# Tuning an antibody against a Tulasnella DRBM domain-containing protein

The target is a DRBM domain-containing protein from Tulasnella sp. JGI-2019a.

Target sequence: MGKGKNGKAYGIIHDECRKRGHTLTKSVVQEGMQHTPTWIIALIVDQEHMYVGSARTKKGAIKEAAIKVAEAFGMVDVNLD

Starting antibody Fv, with heavy (HC) and light (LC) chains each numbered sequentially: VH: QVQLVQSGAEMKKPGASVKVSCKASGYTFLYYAIHWVRQAPGQGLEWMGWILLLVGRTNYAQKFQDWVTMTRDTSINTAYMELRLRSDDTAVYYCARVYGGEDFREKVDWGQGTLVTVSS VL: DIQMTQSPSFLSASVGDRVTITCRASQGVNNKLAWYQQKPGKAPKLLIYAASSLQRGVPSRFGGSGSGTEFTLTISSLQPEDFATYYCQQSLNGIRTFGPGTKVEIK

Predicted structure:
């Protein structure tokens, strides 16, 4: 469901958060627009730990943030592309 | 190196407000939470709340919900805690950066504390 | 908010003693429990996070255990630098609560 909409990396992290008993929410900090084309997304774990992604697309920003969560989980052998 | 430098001591009367500042350096300010914790003389630690700096979201302990406001000025890497004071609010007020690291290992960096004295 | 208690409030101990401090939560907090050490005039220092995980640089004589509503900090052989006040803190659901503290003094 949300896995496909937000990309593979997000889906993997969403499932891992569930498995480990962590909450995960997403906040759109900046929407890409014509004159400010960059998306900034915060993934928030346990309500207070932010992982920030920045990219020219919404999905790209979500992916960058999700990769940082995966790094925090120590997920060294997981293909997140 | 990470530093959180707080504003100086304050002397206030009941009914006034105090605004304590916490200026951060040595890391990317916006990407982390700032927590505020106080300690009355000879007493225990009391968690007041946090602010997620990038999104501006706050969460306060129920006791402080109607009394405290936490804000930030991103242009000068500074967080603020404003409290409407009562006679029992004399305490040292700390800011702290609290964040998860590798494997969600929690890390905490503390400011030096700010004494706020409330006297009638 | 979740209420926290600690016992004992105060204890007197000698260097080399095994010290045990208990913390209780008014409702289950899973493993979202930390232990802090504080010495007079200083900011608190994180010792244990996630109930049992030792923070980097903290001596192995410190240990944490428990889950849900009851947690224990143990110091296996008390050292002179361990005389301090110890606080538990729960962090479930974005609201944190410190316990009232346990002061450990030299006998």
């Amino acid at each position: 469901m949300g896995k496909g909409k937000n990309g593979k990396a997000y889906g993997i992290i969403h499932d891992e958060c569930r498995k480990r008993g962590h909450t995960l929410t997403k906040s759109v900090v900046q929407e890409g627009m014509q004159h400010t084309p960059t998306w900034i997304i915060a993934l928030i774990v346990d309500q207070e730990h932010m992982y920030v992604g920045s990219a020219r697309t919404k999905k790209g920003a979500i992916k960058e943030a999700a990769i940082k969560v995966a790094e925090a989980f120590g997920m060294v052998d997981v293909n997140l592309d | 190196q990470v530093q959180l430098v707080q504003s100086g001591a304050e002397m206030k009367k009941p009914g006034a407000s105090v605004k304590v500042s916490c200026k951060a350096s040595g890391y990317t300010f916006l990407y982390y939470a700032i927590h505020w914790v106080r300690q009355a003389p000879g007493q225990g630690l009391e968690w007041m709340g946090w602010i997620l700096l990038l999104v501006g979201r706050t969460n306060y302990a129920q006791k402080f919900q109607d009394w405290v406001t936490m804000t930030r000025d991103t242009s000068i890497n500074t967080a603020y805690m404003e409290l409407r004071l009562r006679s029992d609010d004399t305490a040292v007020y700390y800011c702290a950066r609290v964040y998860g690291g590798e494997d969600f290992r929690e890390k905490v960096d503390w400011g030096q504390g700010t004494l706020v004295t409330v006297s009638s | 908010d979740i209420q926290m208690t600690q016992s004992p409030s105060f204890l007197s101990a000698s260097v080399g003693d095994r010290v045990t401090i208990t913390c209780r939560a008014s409702q289950g907090v899973n493993n979202k429990l930390a232990w802090y050490q504080q010495k007079p005039g200083k900011a608190p220092k994180l010792l244990i996070y996630a109930a049992s995980s030792l923070q980097r640089g903290v001596p192995s004589r410190f240990g944490g255990s428990g889950s849900g509503t009851e947690f224990t900090l143990t110091i296996s052989s008390l050292q002179p630098e361990d005389f301090a006040t110890y606080y538990c803190q729960q962090s479930l659901n974005g609201i944190r609560t410190f316990g009232p503290g346990t002061k450990v003094e030299i006998k």

All structures and outcomes here are computational predictions of the binding interface, not measurements.

## Around target D46 and E48

Problem: Trial 1 makes HC A33S + LC R96N. HC A33 only grazes target E48, while LC R96 forms a salt bridge with it. How do two neutral, polar side chains fare?

Solution: The pair is computed to be strongly unfavorable, so the starting design remains the reference, our best design so far. Both new residues hardly reach target E48, and backbone hydrogen bonds along CDR-H3 rearrange. Leaving the glutamate without its positive partner is the likely cost, though neither change is tested alone.

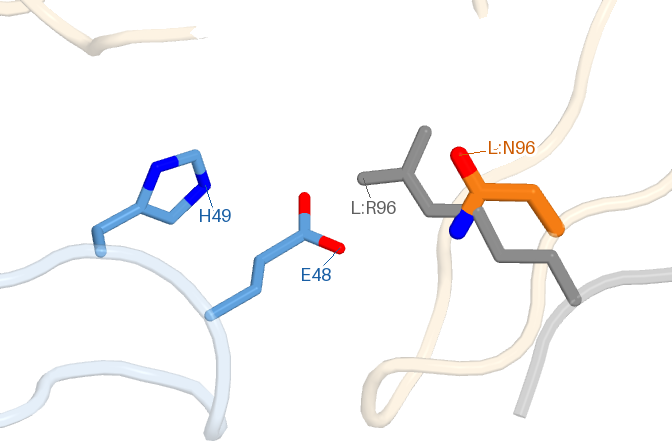
LC R96N near target E48 and H49, with the old side chain in gray, the new one in orange and target residues in blue. Here and below, any dashes link polar atoms that lie close in one sampled model; only those that persist from model to model count as bonds in the text.

Problem: Trial 2 makes HC D103Y + LC K32R. HC D103 shares a backbone hydrogen bond with target A72, and LC K32 has a hydrogen bond to target H22 and a salt bridge to target D46. What do larger side chains do?

Solution: This design is predicted to bind more tightly and becomes the reference. HC Y103 keeps the backbone bond and rests against target G74. LC R32 loses the salt bridge but hydrogen-bonds to both target H22 and the backbone of target G21. The ring's added surface, arginine's extra hydrogen-bond donors, or both may be responsible.

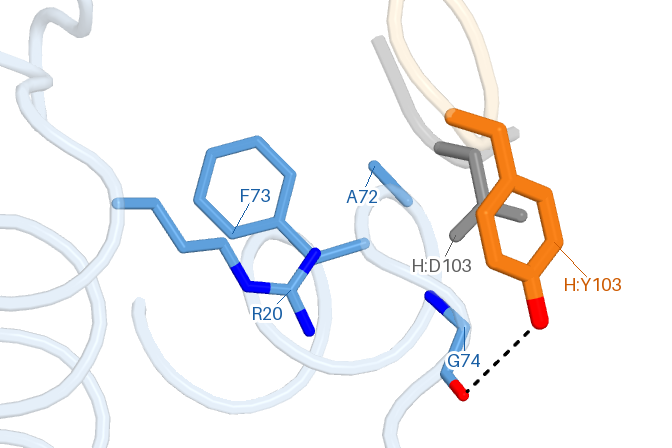
HC D103Y beside target R20, A72, F73 and G74.

## Target M50 and its neighbors

Problem: Trial 3 makes HC Y31N + HC L53V. HC Y31 lies against target V52, and HC L53 just brushes target M50. What happens when both shrink?

Solution: The changes are predicted to be advantageous, and both join the reference. HC N31 touches target M50 and V52 lightly, and HC V53 stays at the edge of target M50. Elsewhere, LC R32 gains a salt bridge to target D46. That may contribute, but the contacts at the changed positions do not explain the gain.

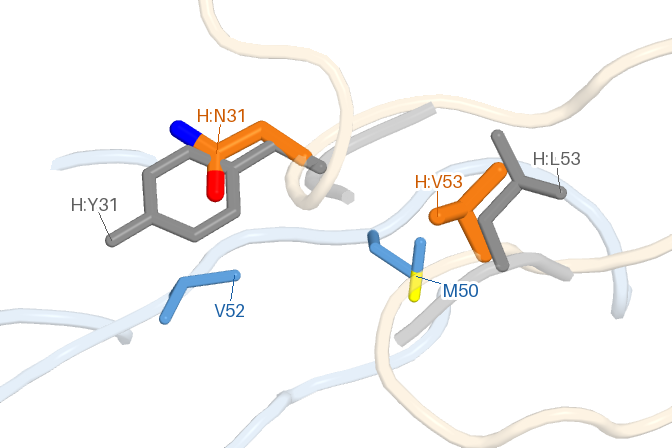
HC Y31N + HC L53V near target M50 and V52.

Problem: Trial 4 makes HC V53D + LC R32K. HC V53 skims target M50, while LC R32 engages target G21, H22 and D46. What comes of adding an acid and restoring the lysine?

Solution: The variant is predicted to bind far more weakly, and the reference stands. LC K32 keeps only the salt bridge. CDR-H3 gains contacts with target R20 and H22, but HC Y103 leaves target G74 and HC F104 leaves target H22 and V45. Lost hydrogen bonds, looser packing and a charge beside methionine are all plausible costs that this trial cannot separate.

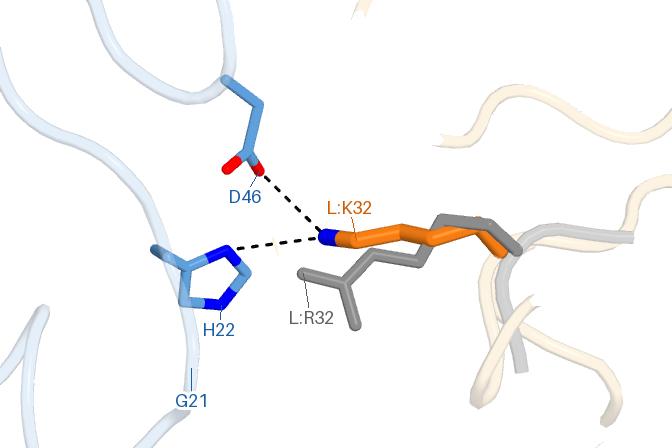
LC R32K beside target G21, H22 and D46.

Problem: Trial 5 makes HC V55T + HC R57L. HC V55 sits against target M50, and HC R57 has no consistent partner. Does it matter where CDR-H2 is polar?

Solution: The combination is computed to be unfavorable and is dropped. HC T55 makes only glancing contact with target S27, V29 and M50, and HC L57 finds no stable contact. Threonine resembles valine in shape, but its hydroxyl probably suits methionine less well. The leucine may share the blame.

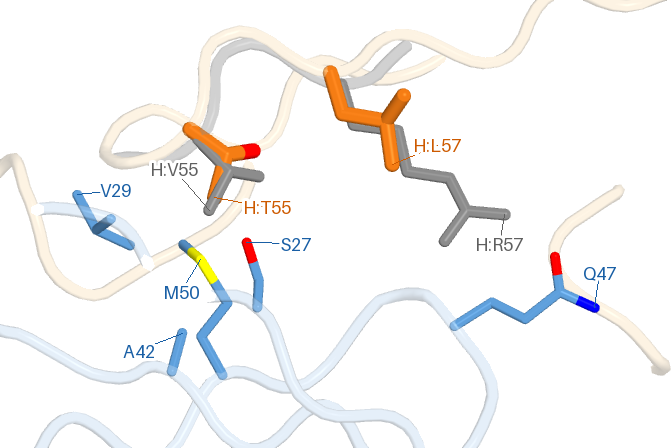
HC V55T + HC R57L with target S27, V29, A42, Q47 and M50.

## The target strands facing HC 54 and HC 98

Problem: Trial 6 makes HC L54R + HC V98S. HC L54 nestles among target V29, M50 and V52, while HC V98 grazes target E48 and H49. Can polar residues take these places?

Solution: The pair is predicted to be severely damaging, so the reference is unchanged. The antibody cannot be placed reliably on the target, leaving no new contacts to interpret. A likely cause is the cost of putting a long, charged arginine into a hydrophobic patch, although the serine could contribute.

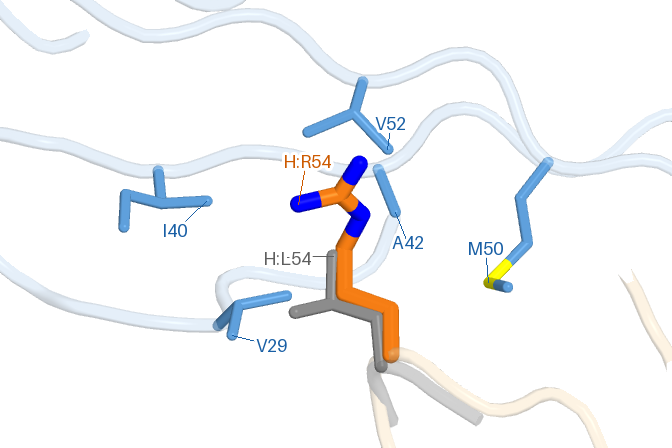
HC L54R, laid onto the earlier design's pose, near target V29, I40, A42, M50 and V52.

Problem: Trial 7 makes HC V98I alone. The valine sits at the fringe of target E48 and H49. What does one more carbon do?

Solution: It is predicted to be tolerated, with no clear difference, and the reference keeps valine. HC I98 only brushes target H49, so the added bulk apparently finds nothing useful to fill.

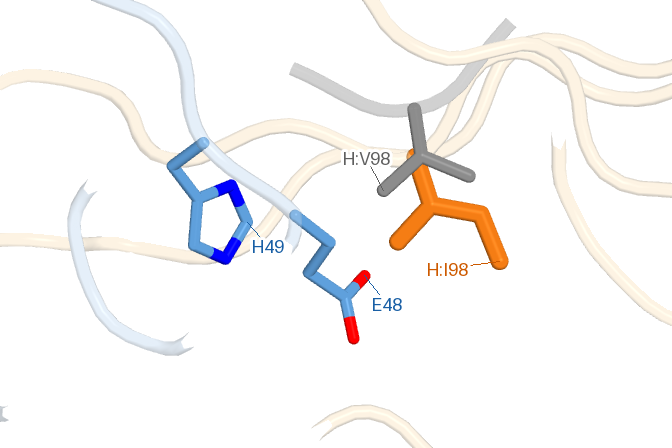
HC V98I near target E48 and H49.

Problem: Trial 8 makes HC L54F. The leucine contacts target V29, M50 and V52. How does this hydrophobic patch receive an aromatic ring?

Solution: Binding is predicted to be much weaker, and leucine stays. HC F54 contacts the same residues and adds target I40, so the contacts alone do not explain the loss. Perhaps the large, rigid ring fits poorly. Together with the arginine variant, this suggests that the site selects for shape as well as hydrophobicity.

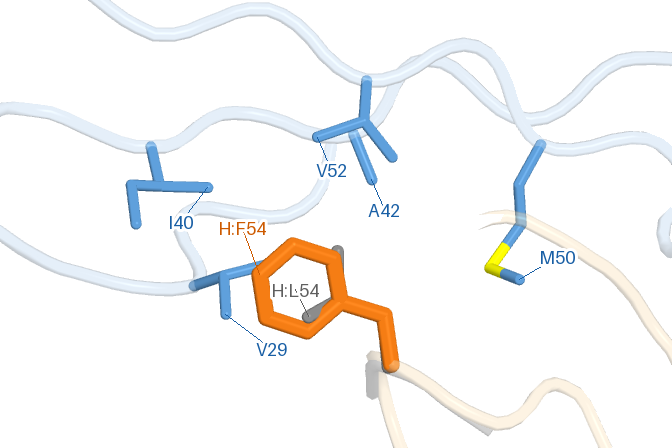
HC L54F among target V29, I40, A42, M50 and V52.

## CDR-H3 beside target A72 and H49

Problem: Trial 9 makes HC Y103R. The tyrosine shares a backbone hydrogen bond with target A72 and leans on target F73 and G74. Does the ring matter?

Solution: The change is computed to be about neutral, and the reference retains tyrosine. HC R103 keeps the backbone bond and the contact with target G74, though not with target F73. Backbone pairing needs no particular side chain, which probably makes this position accommodating.

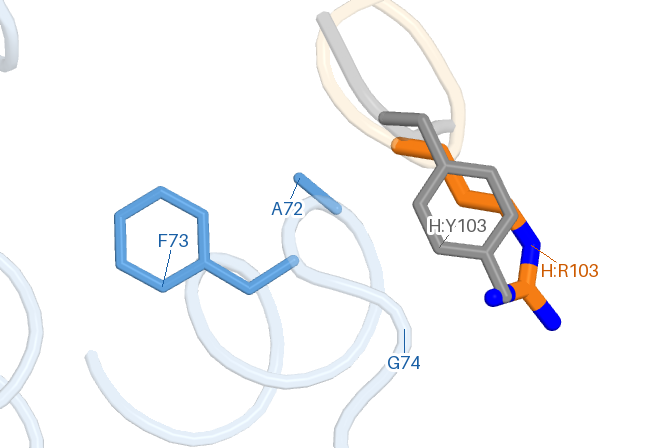
HC Y103R beside target A72, F73 and G74.

Problem: Trial 10 makes HC G100K. The glycine's backbone hydrogen-bonds to target H49 and Y51. What happens when it gains a long side chain?

Solution: The change is computed to be favorable and enters the reference. HC K100 lies against target H49, and the earlier hydrogen bonds are gone. Lysine has a hydrocarbon stem beneath its charge, and contact between that stem and the histidine ring may outweigh the lost bonds.

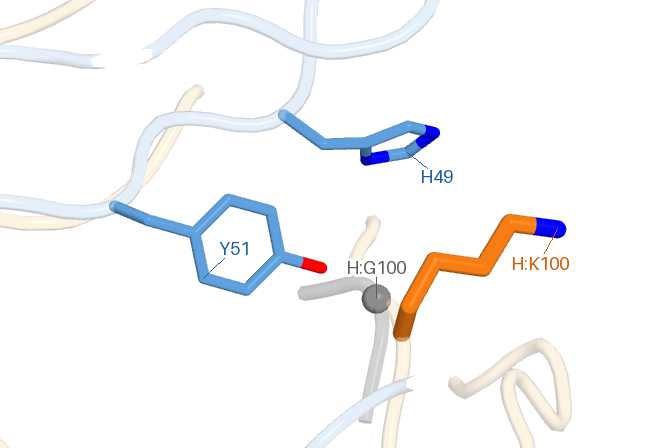
HC G100K beside target H49 and Y51.

## CDR-H2 beside target Q47 and E48

Problem: Trial 11 makes HC W50R + HC V53A. HC W50 presses against target Q47 and E48, and HC V53 skims target M50. How does a positive charge compare with an aromatic ring next to the glutamate?

Solution: The pair is predicted to be highly damaging and is not kept. HC R50 hydrogen-bonds to the backbone of target Q47 but forms no salt bridge with target E48. HC H35 gains packing with target E48 and LC G94 a backbone bond with target D46, while HC V55 loses its hold on target M50. Losing tryptophan's broad surface is the likeliest cost, though the alanine's effect is not isolated.

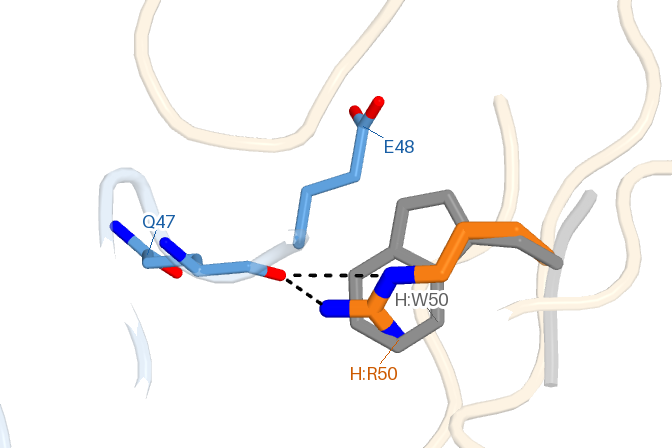
HC W50R beside target Q47 and E48.

## The rim of the interface

Problem: Trial 12 makes LC V29I + LC I95T. Neither original residue contacts the target consistently. Can they have an effect from a distance?

Solution: The changes are predicted to be tolerated without clear benefit, so the reference stays. Neither new residue engages the target. HC W50 gains a hydrogen bond to target E48, apparently too small a gain to matter.

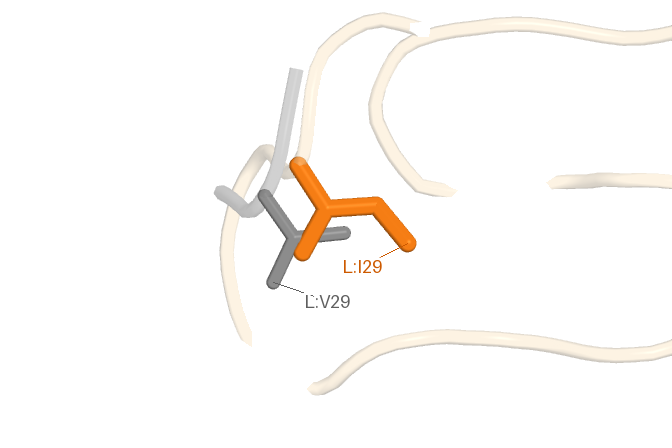
LC V29I, with no target residue close enough to be drawn.

Problem: Trial 13 returns to HC V98I, now with HC K100 nearby. The valine still grazes target E48 and H49. Does the new neighbor alter the answer?

Solution: Predicted binding is essentially unchanged, and valine remains. HC I98 touches target H49 only lightly, and HC N31 loses the packing it has with target V52 in the current reference. The lysine seems to open no new opportunity for isoleucine.

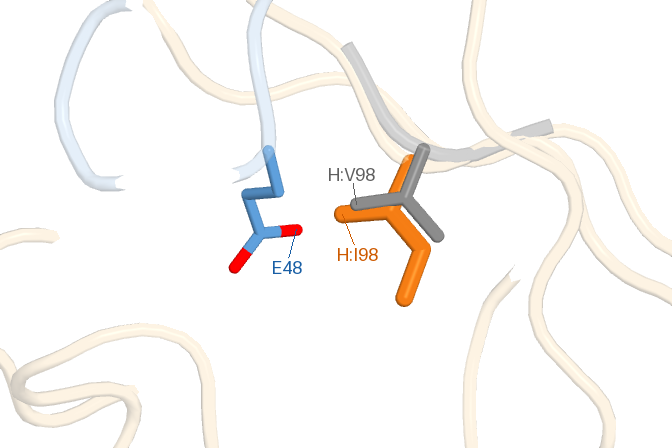
HC V98I near target E48.

Problem: Trial 14 makes LC N30R. The asparagine has no regular partner on the target. What does a longer reach bring?

Solution: The effect is computed to be neutral, and the change is left out. LC R30 just reaches target R20 and G21. Such light contact from a flexible side chain probably adds little.

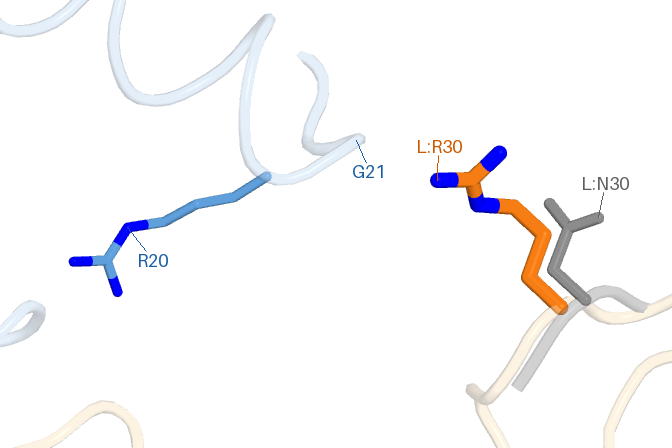
LC N30R near target R20 and G21.

Problem: Trial 15 makes HC V98I + LC Q55E. HC V98 borders target E48 and H49, and LC Q55 makes no lasting contact. How does isoleucine fare alongside a new negative charge?

Solution: The pair is predicted to bind about as tightly as the reference, which is retained. HC I98 again brushes target H49, and LC E55 has no stable partner. Both seem too peripheral to make a difference.

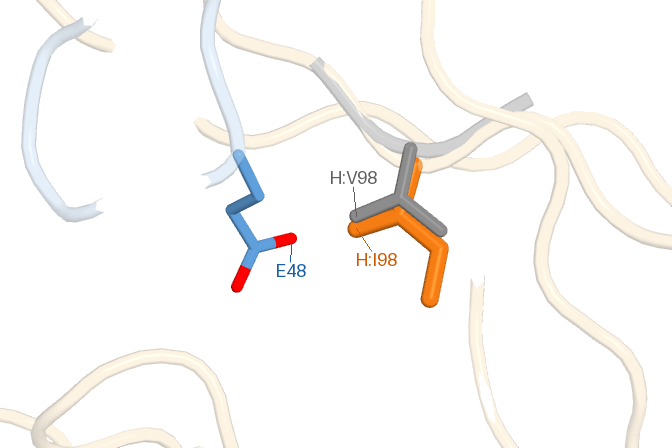
HC V98I beside target E48.

Problem: Trial 16 makes HC V55I + HC R57K. HC V55 rests on target M50, while HC R57 now grazes target S27 and I44. What do two conservative swaps do?

Solution: They are predicted to be tolerated but no better, and neither is adopted. HC I55 trades target M50 for faint contacts with target S27, V29 and I44. HC K57 has no consistent contact, and HC N31 loses its packing with target V52. Set beside trial 5, this hints that preserving each position's chemistry matters more than one particular contact.

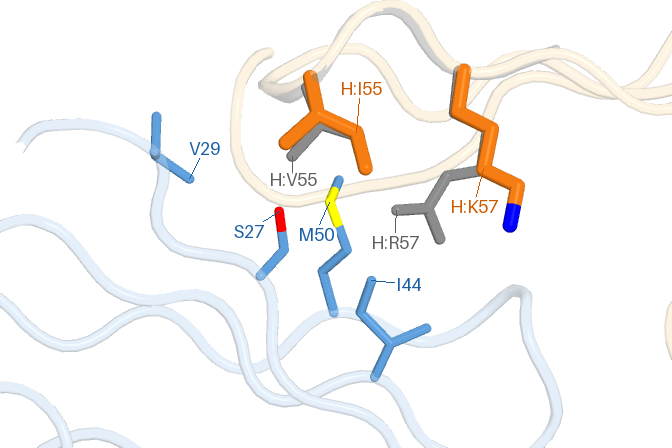
HC V55I + HC R57K with target S27, V29, I44 and M50.

## What the target wants across the interface

The best design is the one from trial 10, carrying HC Y31N + HC L53V + HC G100K + HC D103Y + LC K32R. It is predicted to bind far more tightly than the start, and its interface is modelled with confidence.

Final sequence: VH: QVQLVQSGAEMKKPGASVKVSCKASGYTFLNYAIHWVRQAPGQGLEWMGWILVLVGRTNYAQKFQDWVTMTRDTSINTAYMELRLRSDDTAVYYCARVYKGEYFREKVDWGQGTLVTVSS VL: DIQMTQSPSFLSASVGDRVTITCRASQGVNNRLAWYQQKPGKAPKLLIYAASSLQRGVPSRFGGSGSGTEFTLTISSLQPEDFATYYCQQSLNGIRTFGPGTKVEIK

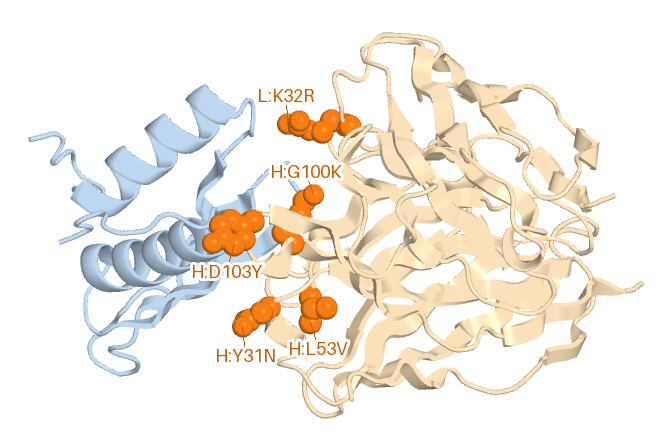
The whole final complex, with the target in pale blue, the antibody in pale orange and side chains that differ from the start as orange spheres.

On the target's strands, the predictions favor aliphatic side chains of moderate size. HC L54 meets target V29, M50 and V52, flanked by HC L52 and HC V55 at target M50. Around target Q47 and E48, they favor keeping aromatic HC W50 and positive LC R96, supported by hydrogen bonds from HC H35 and the backbone of LC N93.

In CDR-H3, the predictions prefer lysine to glycine at HC 100, against target H49. HC 103 accepts tyrosine or arginine while its backbone pairs with target A72. HC F104, which is never varied, contacts target H22, V45, A72 and F73. Nearby, the favored designs carry LC R32, which can engage target G21, H22 and D46 at once.

The clearest change to avoid is phenylalanine at HC 54. With less certainty, because they come from paired changes, the predictions also disfavor charged or polar replacements at HC 53 to 55, replacing HC W50, and removing the salt bridge to target E48. Conservative changes at the rim are predicted to be tolerated but to add little.